# Minibinder design review: HEPN domain-containing protein from Moraxella

The target is a HEPN domain-containing protein from Moraxella.

Target sequence: MSVTTTDLHESINLLFGDIDSTSSEALWRAYINRSYYAVFHELRLAMEQADISTNQYKTGTHDNLYMILDEMAVRDKPIKKLALQFKDFLKKRHKSDYKLHEHITWTDVVMAQKYARELPELIAKYIK

Starting binder sequence: SERRERIMRALENLMDDFEVIAEMYVDMIEEFDLTGEDIADLLRQARERMESKLERFMRFVREQ

In silico complex, binder last:
């Protein structure tokens, strides 16, 4: 393994440690992008380790992970939290990457910060 | 009947969704030192997520 997801999170903390409500929207978009992908790879690797196929649906890889989580979440509140956080993180990353005419708010960054902190714990605990 | 049971399970799942969404957003409001404008934005997002879940449930019921 050349780079771990822990290495990715450490890099993000170094690069974006001072981000706040006065930072530029472009910086906010970069943070959301990088922090999402660290979590995305963490989820993908955890599913592979658990022998959960990550290509169950005829769609892209990101949507596959979300749809798998959504199915697992039926009547399972801890997994619902994981699925809801991941889905919203994916949505915010998509907006940050592609919707240049729309605004990213500080609230979006705050939510992404919470997701980046909590999703690794939820993944480690419930994706087995 | 099987139809009633499917609808009731979907309703219970919807109520679980609302509880989890509400808890997530309350936790954010408590954890971060947010302005009133930021809190209003969070509440708007919470409403949108709950509305999306409700719409999905209603479509499911119509299809049963």

All structures and binding effects described here are computational predictions, with no experimental measurements behind them.

## N13D

N13D, in binder helix 1, is predicted to be tolerated, with no clear gain. Asparagine rests against target R75 and hydrogen-bonds to its backbone and to target K80. Aspartate keeps the R75 contacts, touches target V74 and turns the K80 interaction into a salt bridge. Elsewhere, binder D41 loses its hydrogen bond to target T107. The site appears to accept either a neutral or a charged partner for the lysine. The starting design remains the parent sequence.

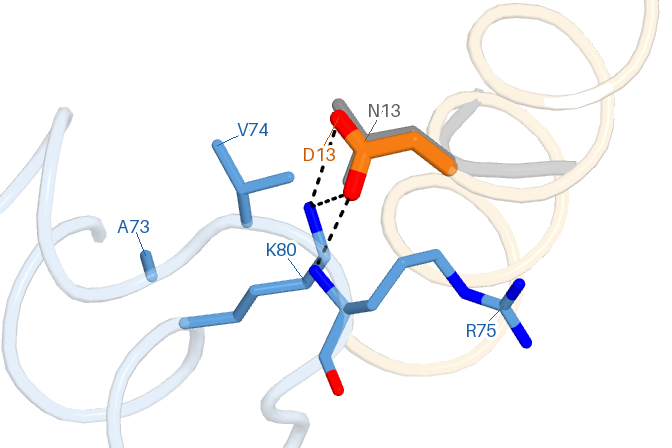
N13D beside target A73, V74, R75 and K80, with the old side chain in gray, the new one in orange and target residues in blue. Dashes in these pictures mark polar contacts in a single prediction; the text follows the consensus of the predictions, so the two can differ.

## V20W + E31Y + D41Q

Together, V20W + E31Y + D41Q are predicted to be severely damaging. In the parent sequence, V20 of helix 1 sits among target K77, K80, K81 and L84, while E31 pairs with target K114 and R117. On helix 2, D41 hydrogen-bonds to target T105 and T107. The variant cannot be placed reliably on the target, so its contacts are unknown and no single mutation can be blamed. None is kept.

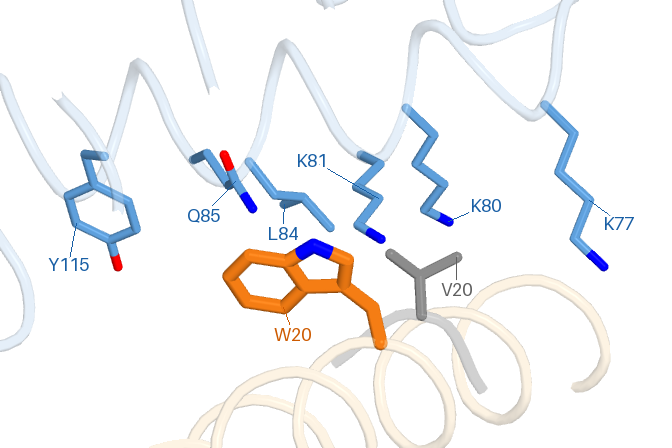
V20W, one of this variant's mutations, with target K77, K80, K81, L84, Q85 and Y115.

## K53E

The charge reversal K53E, in binder helix 2, is predicted to be advantageous. Lysine only grazes target D70 and L84, whereas glutamate forms a salt bridge with target K87. Along the same helix, binder D38 and Q45 gain contacts with target T107, and binder R49 hydrogen-bonds to target Y115. The likely benefit is that a poorly engaged positive side chain becomes a complementary partner for a target lysine. K53E enters the parent sequence.

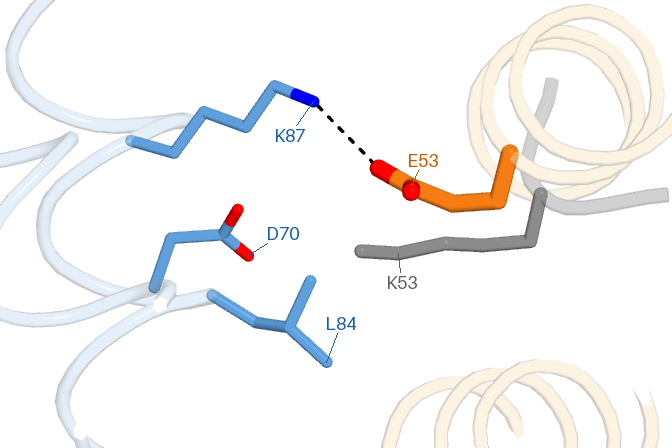
K53E with target D70, L84 and K87.

## F32Y

In the loop between the binder helices, F32Y is predicted to be neutral. Both rings lie against target V110, and the tyrosine hydroxyl adds a hydrogen bond to target R117. Binder D41 also settles against target T105. A surface hydrogen bond competes with water, which may explain why the addition counts for little. The mutation is not adopted in this step.

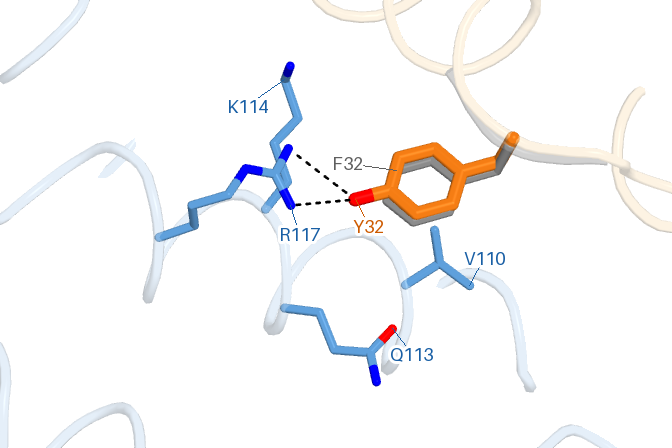
F32Y near target V110, Q113, K114 and R117.

## D16H

D16H, in binder helix 1, is predicted to be damaging. Aspartate forms a salt bridge with target R75 and leans on target K77 and K80. Histidine retains the lysine contacts but loses the bridge. The salt bridges from binder E12 to target R75 and from binder E19 to target K77 also disappear. Exposed ion pairs often contribute little, however, so these losses do not establish the cause. The parent sequence keeps D16.

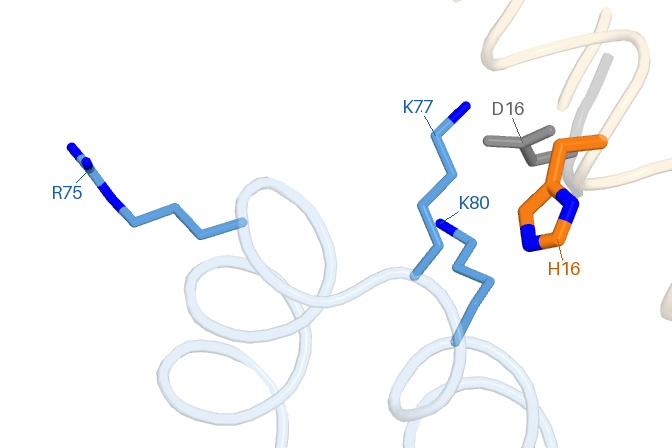
D16H with target R75, K77 and K80.

## V20W

On its own, V20W is predicted to be strongly damaging. Tryptophan touches the same target residues as valine: K80, K81 and L84. Nearby on helix 1, binder E12 and D16 lose their salt bridges to target R75, and D16 separates from target K80. The large indole plausibly fits poorly in a space suited to valine and displaces the helix. This mutation could account for much of the damage in the earlier combination. V20 stays.

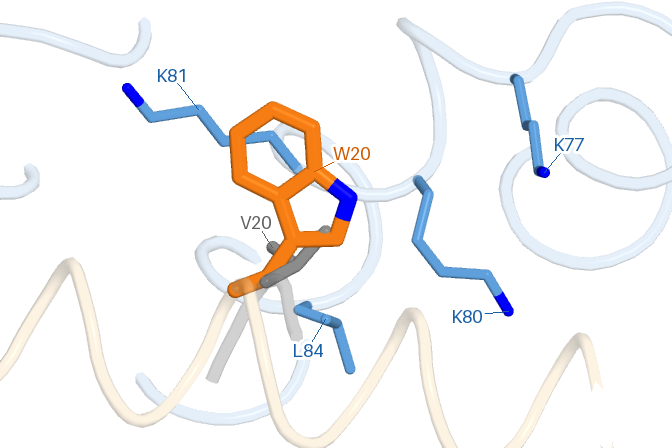
V20W among target K77, K80, K81 and L84.

## N13R + M24F + E31D

The helix 1 variant N13R + M24F + E31D is predicted to be damaging. Arginine gives up the asparagine's hydrogen bond to target K80 and brings a positive charge near that lysine, making little contact. Phenylalanine meets target M111, K114 and Y115, whereas methionine met target Q85. The shorter acid at position 31 still reaches target K114 but no longer R117. Binder E12, D16 and E19 also lose their salt bridges. Repulsion and added bulk are both possible causes, but they cannot be separated here. The variant is dropped.

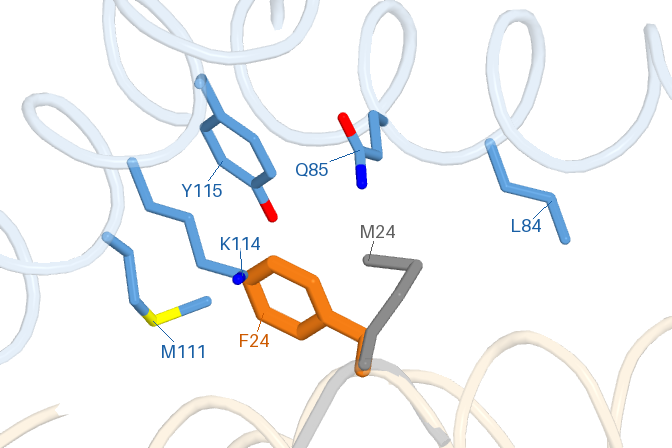
M24F, one of this variant's mutations, with target L84, Q85, M111, K114 and Y115.

## E12Q

Removing a helix 1 charge with E12Q is predicted to be tolerated. Glutamate lies against target R75 and forms a salt bridge with it, while glutamine finds no lasting partner. Binder D16 loses its bridge to the same arginine, which suggests that pairing with target R75 is dispensable. The parent sequence is unchanged.

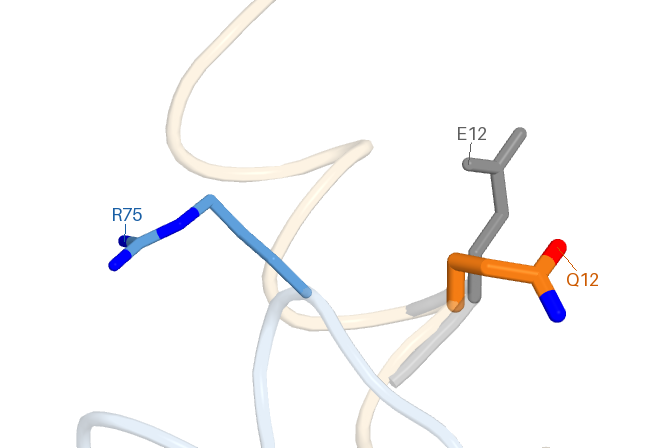
E12Q beside target R75.

## E31Q

E31Q, at the end of binder helix 1, is predicted to make no real difference. Glutamate bridges to target K114 and R117 but also sits near the negatively charged target E118. Glutamine makes only a hydrogen bond to target R117. Lost attraction and relieved repulsion may roughly cancel on this mixed-charge patch. E31 is retained.

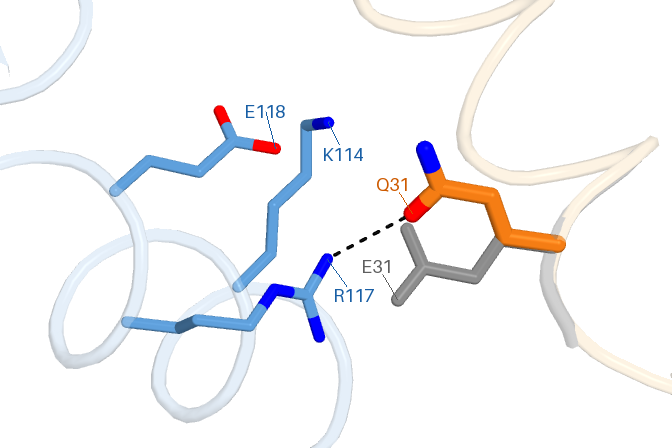
E31Q with target K114, R117 and E118.

## D16T + L42G + Q45T

Combining D16T + L42G + Q45T is predicted to be highly damaging. On helix 1, threonine keeps only the target K80 contact, losing R75 and K77. On helix 2, leucine had covered target T107 and M111, while glycine scarcely reaches T107. Shortening binder Q45 removes its hydrogen bonds to target K92, T107 and D108. Glycine also tends to destabilize helices. Weaker packing and hydrogen bonding along helix 2 are a reasonable explanation, although no mutation is isolated. All three are discarded.

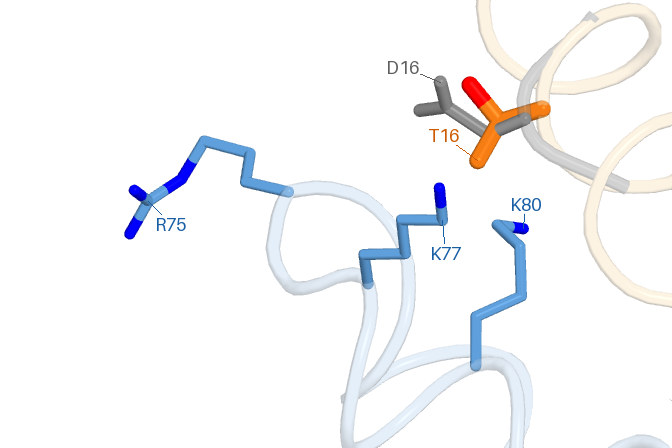
D16T, one of this variant's mutations, with target R75, K77 and K80.

## D17S

The helix 1 mutation D17S is predicted to be tolerated. Aspartate presses against target K80 and forms a salt bridge with it, whereas serine offers a hydrogen bond. Binder D16 again loses its bridge to target R75. A small polar partner for the lysine seems sufficient here, but with no gain the parent sequence keeps D17.

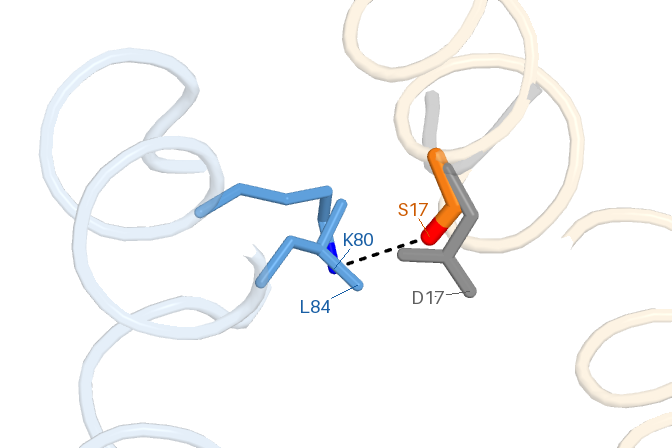
D17S next to target K80 and L84.

## D16W

D16W is predicted to be neutral. Tryptophan gives up the aspartate's salt bridge to target R75 and its contact with target K80, lying along target R75, D76 and K77 instead. This helix 1 position therefore does not appear to require a negative charge. The broad ring may compensate through packing that histidine does not supply. The mutation is not carried forward.

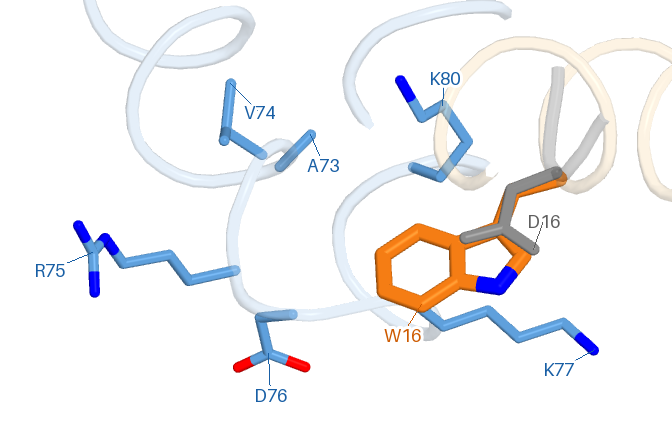
D16W with target A73, V74, R75, D76, K77 and K80.

## E19Q

In binder helix 1, E19Q is predicted to be tolerated. The glutamate's salt bridge to target K77 disappears, and glutamine makes no persistent contact. Binder E12 and D16 lose their bridges to target R75 too. These are the same bridges lost with D16H, so their absence alone is unlikely to explain that variant's damage. The parent sequence stays as it is.

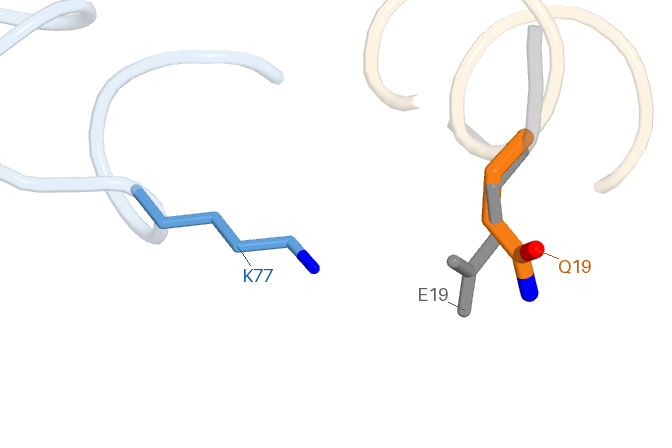
E19Q beside target K77.

## M28V

M28V, late in binder helix 1, is predicted to be advantageous. Methionine contacts target V110, M111 and K114. Valine keeps the latter two, and binder E31 loses its salt bridge to target K114. With contacts only lost, the interface offers no direct explanation. One possibility is that a compact hydrophobic side chain fits this surface while sacrificing less flexibility than methionine on binding. M28V joins K53E in the parent sequence.

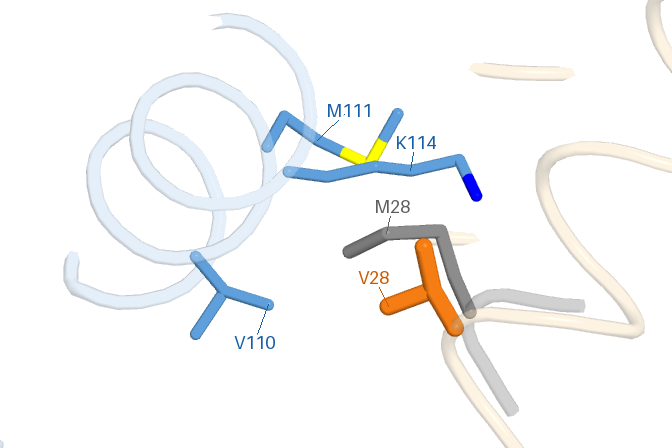
M28V with target V110, M111 and K114.

## F32Y in the M28V + K53E background

With valine at binder position 28, F32Y is again predicted to be neutral. The loop ring stays against target V110, and its hydroxyl now hydrogen-bonds to target Q113. Binder M24 gains contact with target L84, and binder D27 pairs with target K114. These extra contacts bring no clear benefit, so the variant does not replace the parent sequence.

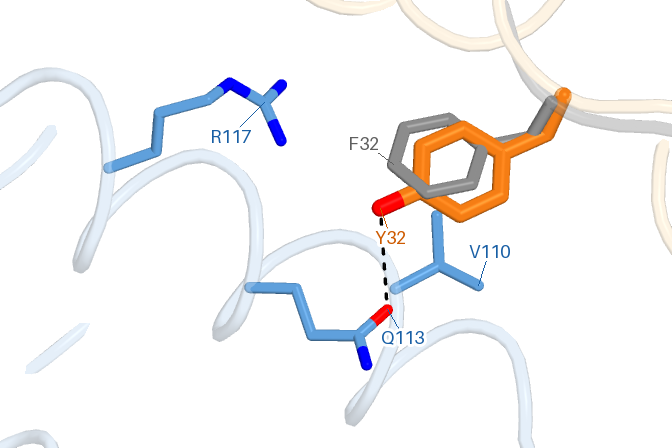
F32Y near target V110, Q113 and R117.

## N13D + F32Y + R49F

Spanning both helices and the loop, N13D + F32Y + R49F is predicted to be advantageous. Binder D13 replaces a hydrogen bond to target K80 with a salt bridge, and binder Y32 keeps its target V110 contact while hydrogen-bonding to target Q113. On helix 2, R49 had formed a salt bridge with target D88 and hydrogen bonds to target Y115 and the L84 backbone. Phenylalanine instead nestles against target L84, K87 and D88. Binder D17 and M24 also gain contact with target L84, and binder Y25 supplies a hydrogen bond to target D88.

The ring may improve nonpolar packing around the target leucine while Y25 satisfies the aspartate left unpaired. N13D and F32Y were each neutral alone, but R49F is never tested separately, so the gain belongs to the combination. All three are kept.

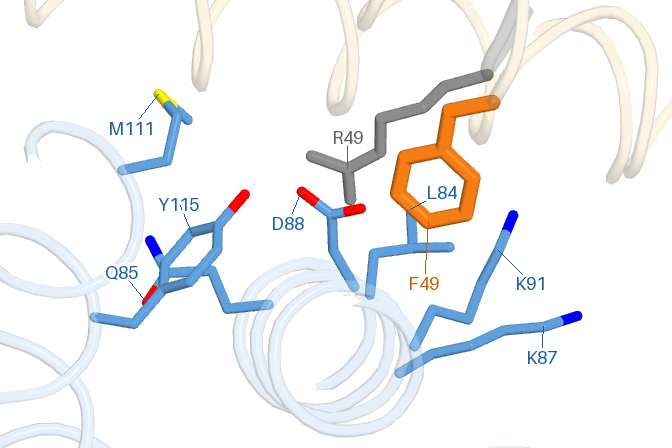
R49F, one of this variant's mutations, with target L84, Q85, K87, D88, K91, M111 and Y115.

## N13D + M28V + F32Y + R49F + K53E

The best design overall carries these five mutations. It is predicted to be far better than the starting binder, and its interface is modelled with confidence.

Final binder sequence: SERRERIMRALEDLMDDFEVIAEMYVDVIEEYDLTGEDIADLLRQAREFMESELERFMRFVREQ

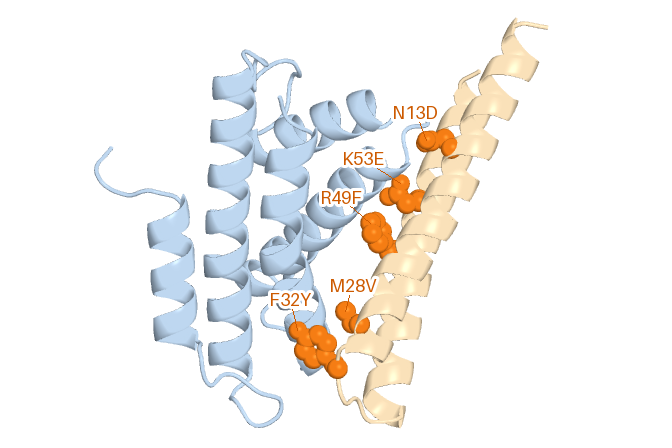
The whole final complex, with the target in pale blue, the binder in pale orange and side chains that differ from the start as orange spheres.

## What the predictions favor

The predictions favor compact hydrophobic side chains on binder helix 1: valine at position 20 against target K80, K81 and L84, and valine at position 28 against target V110, M111 and K114. Between them, binder M24 and Y25 cover target L84, Y115 and M111, although neither is varied alone.

On helix 2, they favor an acid at position 53, facing target K87. Phenylalanine at position 49, beside target L84, is favored in the company of binder D13 and Y32. Leucine at 42 and the long polar glutamine at 45 are worth preserving around target T107, though that evidence comes from a combined variant.

Several charged contacts appear negotiable. Binder positions 12, 17, 19 and 31 each accept a neutral polar residue, and position 13 takes asparagine or aspartate. Position 16 accepts aspartate or tryptophan, while loop position 32 takes phenylalanine or tyrosine.

The clearest things to avoid are tryptophan at binder position 20 and histidine at 16. The predictions also disfavor D16T + L42G + Q45T, strongly, and N13R + M24F + E31D, without showing which mutation in either set is responsible.